Biochemist: A tryptophan near the target's C-terminus stands out in this site, with the nanobody's framework and CDR2 gathered around it. The target is AlpA, a phage transcriptional regulator from Chlorobiaceae.

Target sequence: MMNVSRFYRLREIIGDRKQGIPGIVPISRAAWYAGIKEGRYPKPVKLSEKTSAWRASDIEMLVERLSKGLWNEQVEE

Starting nanobody: QVQLVESGGGVVQAGGSLRLSCAASGSIPRGSVMAWYRQAPGNVRRLVAAIILLGGRTNYEDSVRGRFTISRDNAENTVSLQMNSLKPEDTAIYYCNVRTISLDGKGGETSWGQGTQVTVSS

In silico complex, binder last:
Amino acid sequence: MMNVSRFYRLREIIGDRKQGIPGIVPISRAAWYAGIKEGRYPKPVKLSEKTSAWRASDIEMLVERLSKGLWNEQVEE
Amino acid sequence: QVQLVESGGGVVQAGGSLRLSCAASGSIPRGSVMAWYRQAPGNVRRLVAAIILLGGRTNYEDSVRGRFTISRDNAENTVSLQMNSLKPEDTAIYYCNVRTISLDGKGGETSWGQGTQVTVSS
Repeated sequence: MMNVSRFYRLREIIGDRKQGIPGIVPISRAAWYAGIKEGRYPKPVKLSEKTSAWRASDIEMLVERLSKGLWNEQVEE
Repeated sequence: QVQLVESGGGVVQAGGSLRLSCAASGSIPRGSVMAWYRQAPGNVRRLVAAIILLGGRTNYEDSVRGRFTISRDNAENTVSLQMNSLKPEDTAIYYCNVRTISLDGKGGETSWGQGTQVTVSS
């Protein structure tokens, strides 16, 4: 049986304050695409000519990488 | 602004169990980490358990591994800490924490609850 990959659309990733969508990693659209161009964030896949999305596994790996400091952090207060 | 409210603390005999809950009052980005920390008198606040909300990956401090379980209720913006086989050395104020990941140049935000006392008697 083939697995069906889950995808996130842009607003699901970066959020949308006007629509009350908190996102996954809130960031401006411009900064998100700049990061993709610089190789810091995963590239999208095209679901159609006009529709781009990101594999959920790629976004989850990004989140784990960005959260790595929190696993070992001590708080002195 | 996210506000956190802990509940479930109390006094329990060694070997007993408690379940702590932490409820968040606002929307939390799904890439955030929620965690429990604890602070015993005279010590720094230290990580006990953490969960990444997206995907549910967990991490535990060694002395609680196998005894404590952190979990999230996806529908209610709530994180729980099930504490089994409690020992006197688990006595501390337990704090809920959320840390967001923000890439917009403002940095991530950190929020703390007010803490809930857990006391384990012999």

Structural biologist: That is target W71, numbering each chain sequentially rather than by an antibody scheme. All the structures and binding outcomes here are computed, and none has been measured.

Biochemist: The first candidate is R57H+S102A. In the binder, CDR2's R57 lies against target W71 and E64, forming a salt bridge with the latter, while CDR3's S102 has no steady contact. Does the pair help, hurt or make no difference?

Structural biologist: It is predicted to help, and becomes the running best. H57 only grazes those target residues, but binder V33 now meets target W71, binder Y37 hydrogen-bonds to the target's N72 backbone, and binder D104 reaches target A31. The salt bridge seems dispensable, though this candidate cannot divide the credit between the mutations.

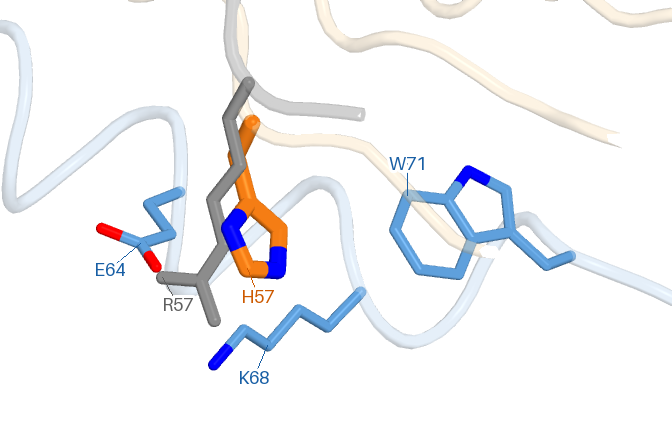
R57H beside target E64, K68 and W71, with the old side chain gray, the new one orange and target residues blue. The close-ups each come from a single predicted structure, whose polar contacts are dashed; the description keeps to bonds found in a majority of the models.

Biochemist: How does R30G+I101L alter recognition? CDR1's R30 touches target I24 and makes a backbone hydrogen bond with G23; CDR3's I101 rests on target V63 and L66.

Structural biologist: Predicted recognition worsens. G30 keeps the backbone bond but loses target I24, while L101 keeps its partners and adds target S67. Glycine may loosen CDR1, but either mutation could be responsible.

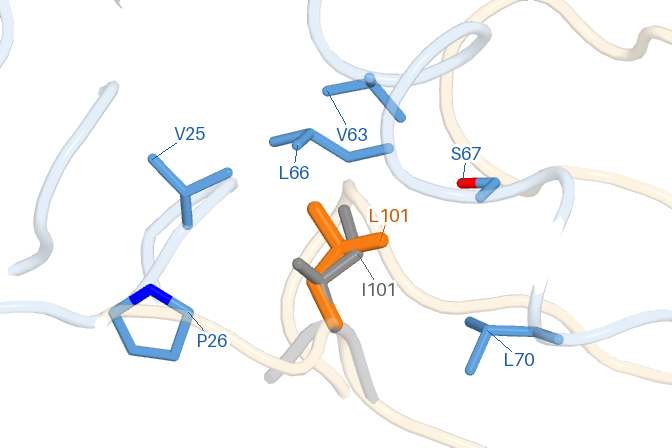
I101L with target V63, L66 and S67.

Biochemist: Would A102S, restoring serine at a position with no steady contact, bind better or worse than the running best?

Structural biologist: Worse, by prediction. Serine finds no partner either, and the binder's Y37 bond to target N72 disappears. So alanine earns its place alongside H57, perhaps by influencing the shape of CDR3.

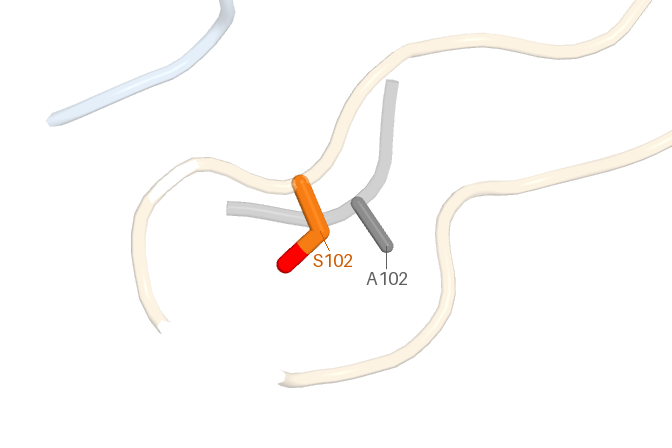
A102S, with no target residue near enough to draw.

Biochemist: Rate S27T+R30K. In CDR1, S27 grazes target P22, and R30 holds target G23 and I24.

Structural biologist: It is predicted to hurt badly. T27 sits more firmly on target P22 and K30 keeps arginine's partners, but binder D104 and K106 lose target A31 and P26. The local contacts don't explain so large a drop.

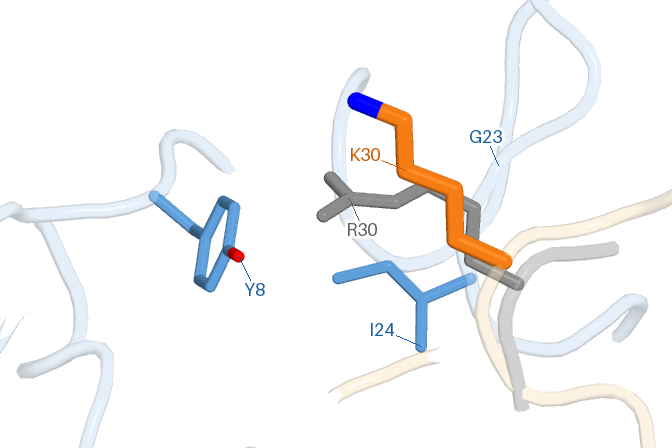
R30K with target Y8, G23 and I24.

Biochemist: What does P29I do to recognition? This CDR1 proline only brushes target P22, G23 and I24.

Structural biologist: Predicted recognition is about the same. I29 settles against target P26, as do binder I101 and L103. The extra nonpolar contact brings no clear gain here, so proline stays.

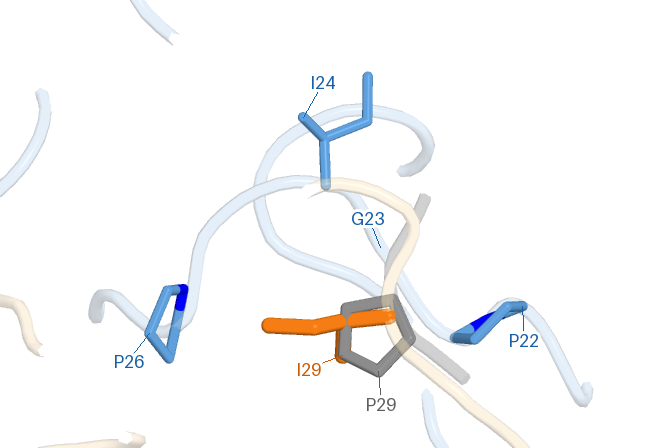
P29I with target P22, G23, I24 and P26.

Biochemist: CDR3's T100 makes only glancing contact with target L70. Would T100P bind better or worse?

Structural biologist: Worse, in the model. P100 has no steady contact, and binder D104 and K106 come away from the target. Proline restricts the backbone and removes an amide hydrogen, which may distort the loop.

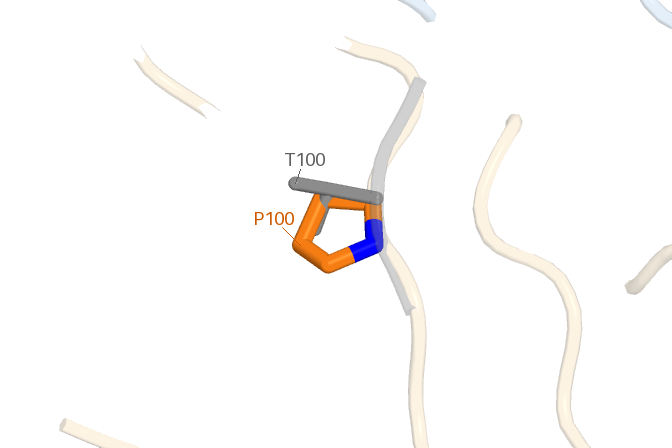
T100P, with no target residue within drawing range.

Biochemist: Rate R30K alone, again replacing the arginine that meets target G23 and I24.

Structural biologist: It is predicted to hurt, though less than with S27T. Lysine keeps both contacts, yet binder D104 and K106 again lose theirs. Positive charge alone seems insufficient; arginine's broad guanidinium group may matter.

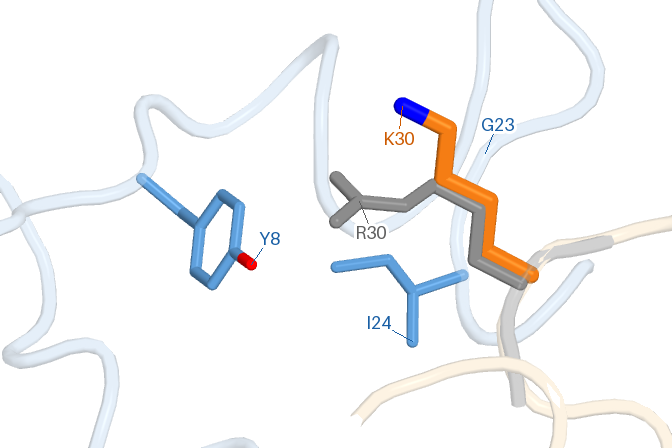
R30K on its own, beside target Y8, G23 and I24.

Biochemist: How does I52T+K106R change recognition? CDR2's I52 nestles against target E64, S67 and W71, and CDR3's K106 against target P26.

Structural biologist: Predicted recognition worsens sharply. T52 trades those partners for target V63, and R106 has no steady contact. Binder R30 and Y37 also lose their hydrogen bonds to the target backbone. Less nonpolar bulk beside target W71 is a plausible cause, but the mutations aren't separated.

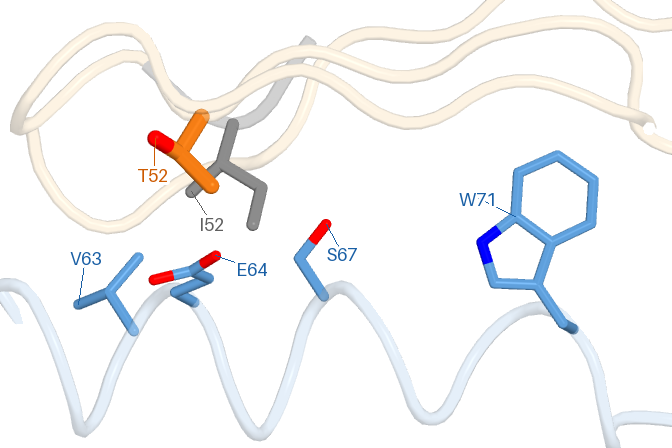
I52T with target V63, E64, S67 and W71.

Biochemist: CDR3's D104 touches target A31. Would D104F bind better or worse than the running best?

Structural biologist: The prediction is worse. F104 lies against target R40 instead, and binder K106 leaves target P26. The ring may be too bulky for the space beside target A31.

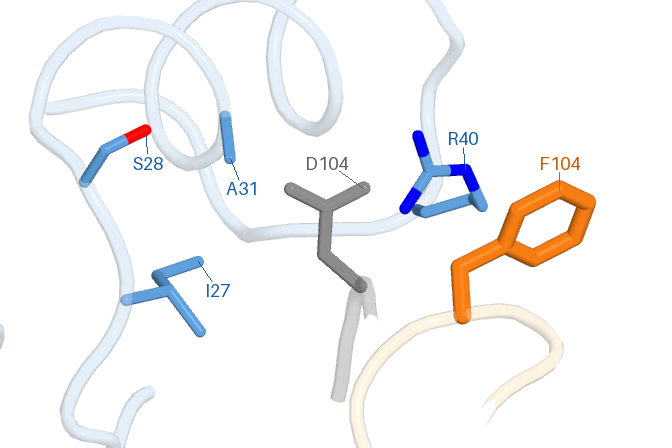
D104F with target I27, S28, A31 and R40.

Biochemist: CDR2's N59 lies against target W71. Does N59I help, hurt or do neither?

Structural biologist: It hurts, according to the prediction. Isoleucine still touches the tryptophan, but binder Y37 loses its bond to target N72. A branched nonpolar side chain may shift how this stretch of the target sits.

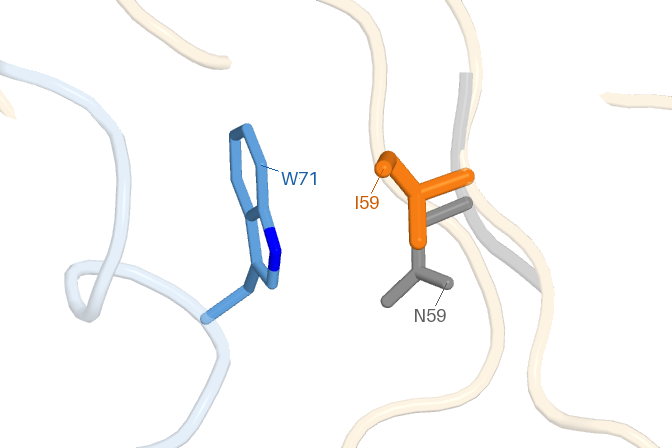
N59I beside target W71.

Biochemist: And recognition with R99Y? This CDR3 arginine rests on target L70.

Structural biologist: It is predicted to be far worse. Tyrosine keeps that contact, while binder D104 and K106 lose theirs. Arginine's flexibility or charge may suit the target's acidic tail, although the running best has no steady salt bridge there.

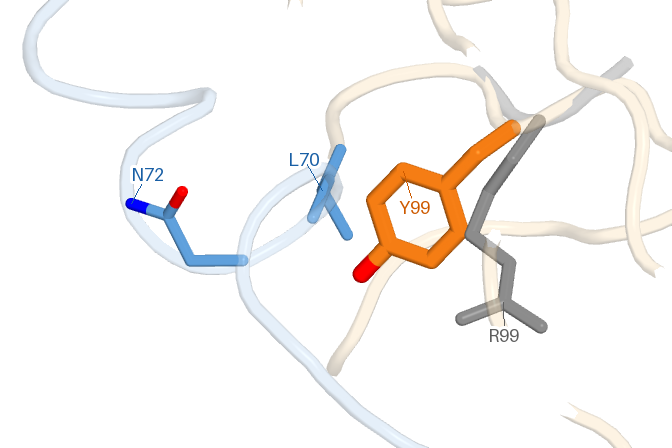
R99Y with target L70 and N72.

Biochemist: Would I52N bind better or worse? It replaces the binder isoleucine touching target E64, S67 and W71.

Structural biologist: Worse, as modelled. N52 hydrogen-bonds to target S67 but gives up E64 and W71. As with threonine, a polar residue here leaves the tryptophan, suggesting that nonpolar packing is worth more than the new bond.

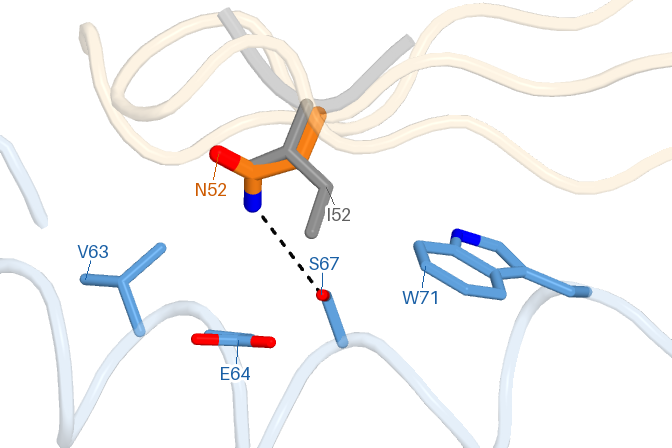
I52N with target V63, E64, S67 and W71.

Biochemist: Rate S27K+D104G. Binder S27 skims target P22, and binder D104 touches target A31.

Structural biologist: Neutral in the prediction, so neither is kept. K27 lies along target G20 and P22, hydrogen-bonding to the G20 backbone, while G104 only brushes target I27 and A31. A gain and a loss may cancel, or neither may matter much.

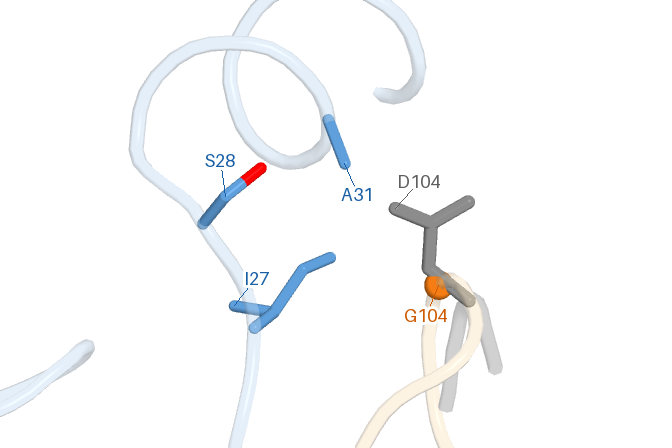
D104G with target I27, S28 and A31.

Biochemist: CDR3's L103 sits among target V25, I27, Y41 and L66. How does L103A affect recognition?

Structural biologist: Computed recognition worsens. A103 still touches target I27 and gains a backbone hydrogen bond to Y41, but loses V25 and L66. A methyl group is probably too small to fill this hydrophobic pocket.

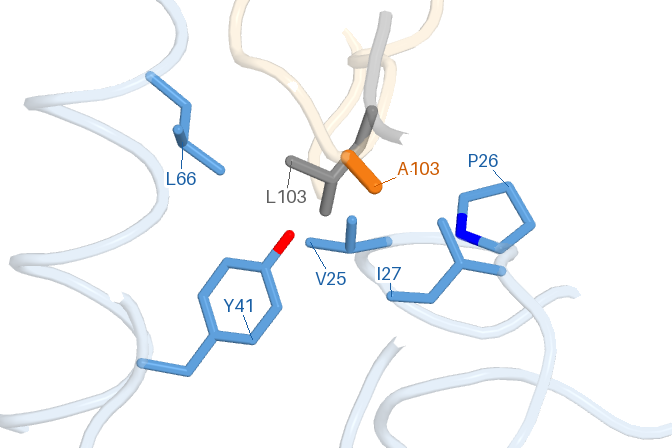
L103A with target V25, I27, Y41 and L66.

Biochemist: Would A50S+L103F bind better or worse? CDR2's A50 touches target W71, and binder L103 occupies that same pocket.

Structural biologist: Far worse, by prediction. S50 still touches target W71, but binder V33 no longer does. F103 meets target I27 and Y41 while missing V25 and L66. The ring may fit poorly, or the hydroxyl may disturb the tryptophan's surroundings, or both.

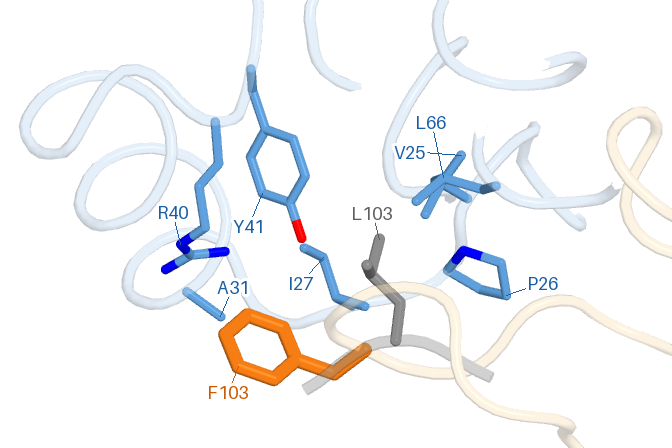
L103F with target V25, I27, Y41 and L66.

Biochemist: Rate H57W. The binder's histidine has only light contact with target E64 and W71.

Structural biologist: It is predicted to hurt a great deal. W57 lies on target E64 and K68, while binder V33 and I52 both lose target W71. The large ring seems to gain contact at the expense of its neighbours' packing.

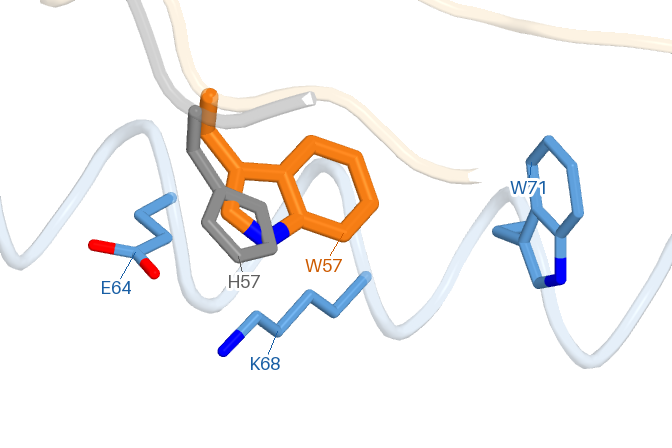
H57W with target E64, K68 and W71.

Biochemist: CDR2's G55 has no steady contact. What does G55T do to recognition?

Structural biologist: Predicted recognition improves, making this the running best. T55 fits against target E60 and E64 and hydrogen-bonds to E64. These glutamates are a helical turn apart, and a short side chain with a hydroxyl seems to suit them without displacing other contacts.

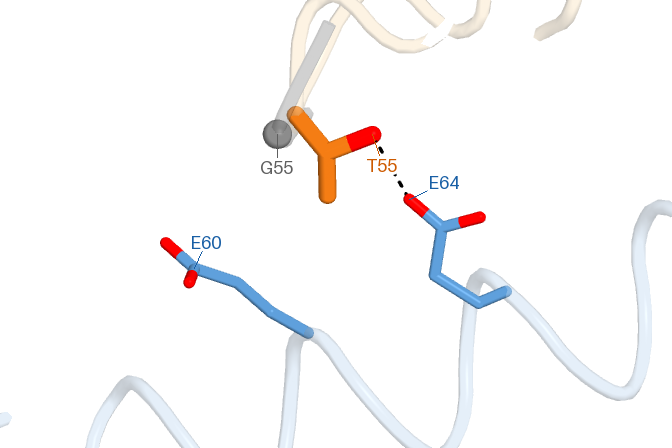
G55T with target E60 and E64.

Biochemist: CDR1's V33 touches target L70 and W71. Would V33W bind better or worse than this new running best?

Structural biologist: It is expected to bind worse. W33 keeps both partners, but binder Y37 swaps its bond to target N72 for one to Q74 and loses V75. The added bulk probably nudges the target's tail along the framework.

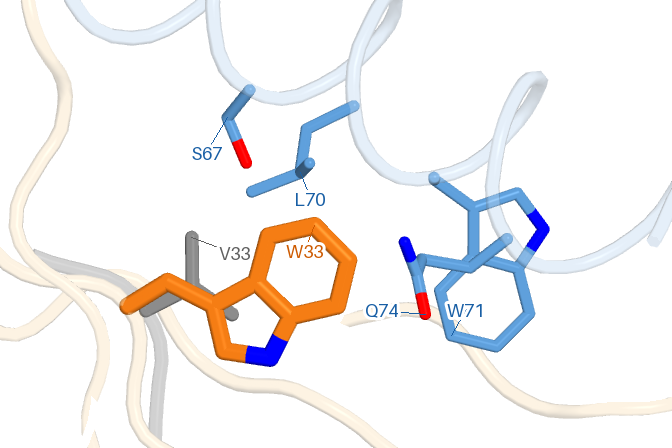
V33W with target S67, L70, W71 and Q74.

Biochemist: Rate P29I with T55 now in place. The binder's proline still just grazes target P22, G23 and I24.

Structural biologist: It is predicted to help, and is kept. I29 lies across target I24, V25 and P26, and binder I101 adds V25 and P26 while releasing V63. Broader cover of this nonpolar loop is the likely benefit. Earlier, without T55, the mutation is neutral and I29 packs only against P26, so its value may depend on the background.

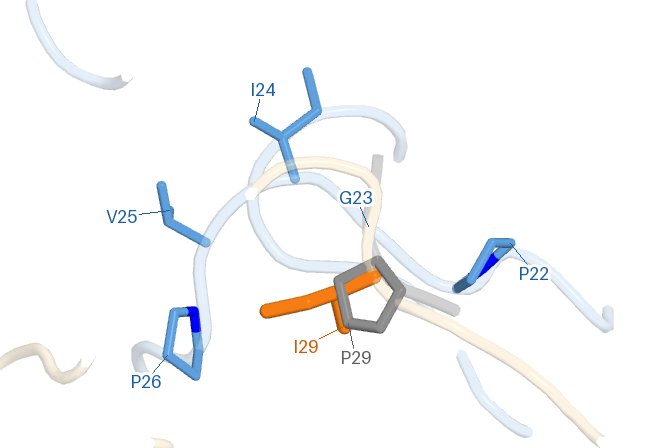
P29I in the T55 background, with target P22, G23, I24, V25 and P26.

Biochemist: Which design is best overall?

Structural biologist: That one, carrying P29I+G55T+R57H+S102A. It is predicted to bind far better than the start, with a confidently modelled interface.

Final nanobody: QVQLVESGGGVVQAGGSLRLSCAASGSIIRGSVMAWYRQAPGNVRRLVAAIILLTGHTNYEDSVRGRFTISRDNAENTVSLQMNSLKPEDTAIYYCNVRTIALDGKGGETSWGQGTQVTVSS

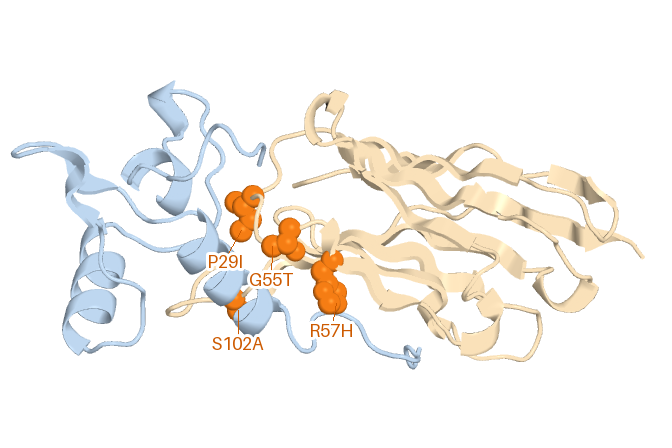
The whole final complex, with the target pale blue, the binder pale orange and side chains that differ from the start as orange spheres.

Biochemist: So what does this target want from a binder?

Structural biologist: The predictions favor medium-sized aliphatic side chains on its nonpolar patches: binder I29 and I101 along the target's V25 and P26, and L103 in the pocket lined by target V25, I27, Y41 and L66. Binder R30 and G31 hold the adjoining loop through backbone hydrogen bonds, with arginine preferred to lysine.

Around target L70 and W71, they favor keeping binder V33, A50, N59 and R99. The target's helix suits a nonpolar I52, with T55 supplying a hydroxyl to target E64. The binder's framework, including Y37, Q39, R45, R46 and L47, hydrogen-bonds along the target's tail. Binder A102 is preferred to serine despite making no steady contact.

They disfavor large aromatics at binder positions 33, 57, 99 and 104, polar residues at 52, isoleucine at 59, proline at 100 and alanine at 103. Above all, they favor new contacts that leave intact the packing around target W71 and the binder's Y37 bond to target N72.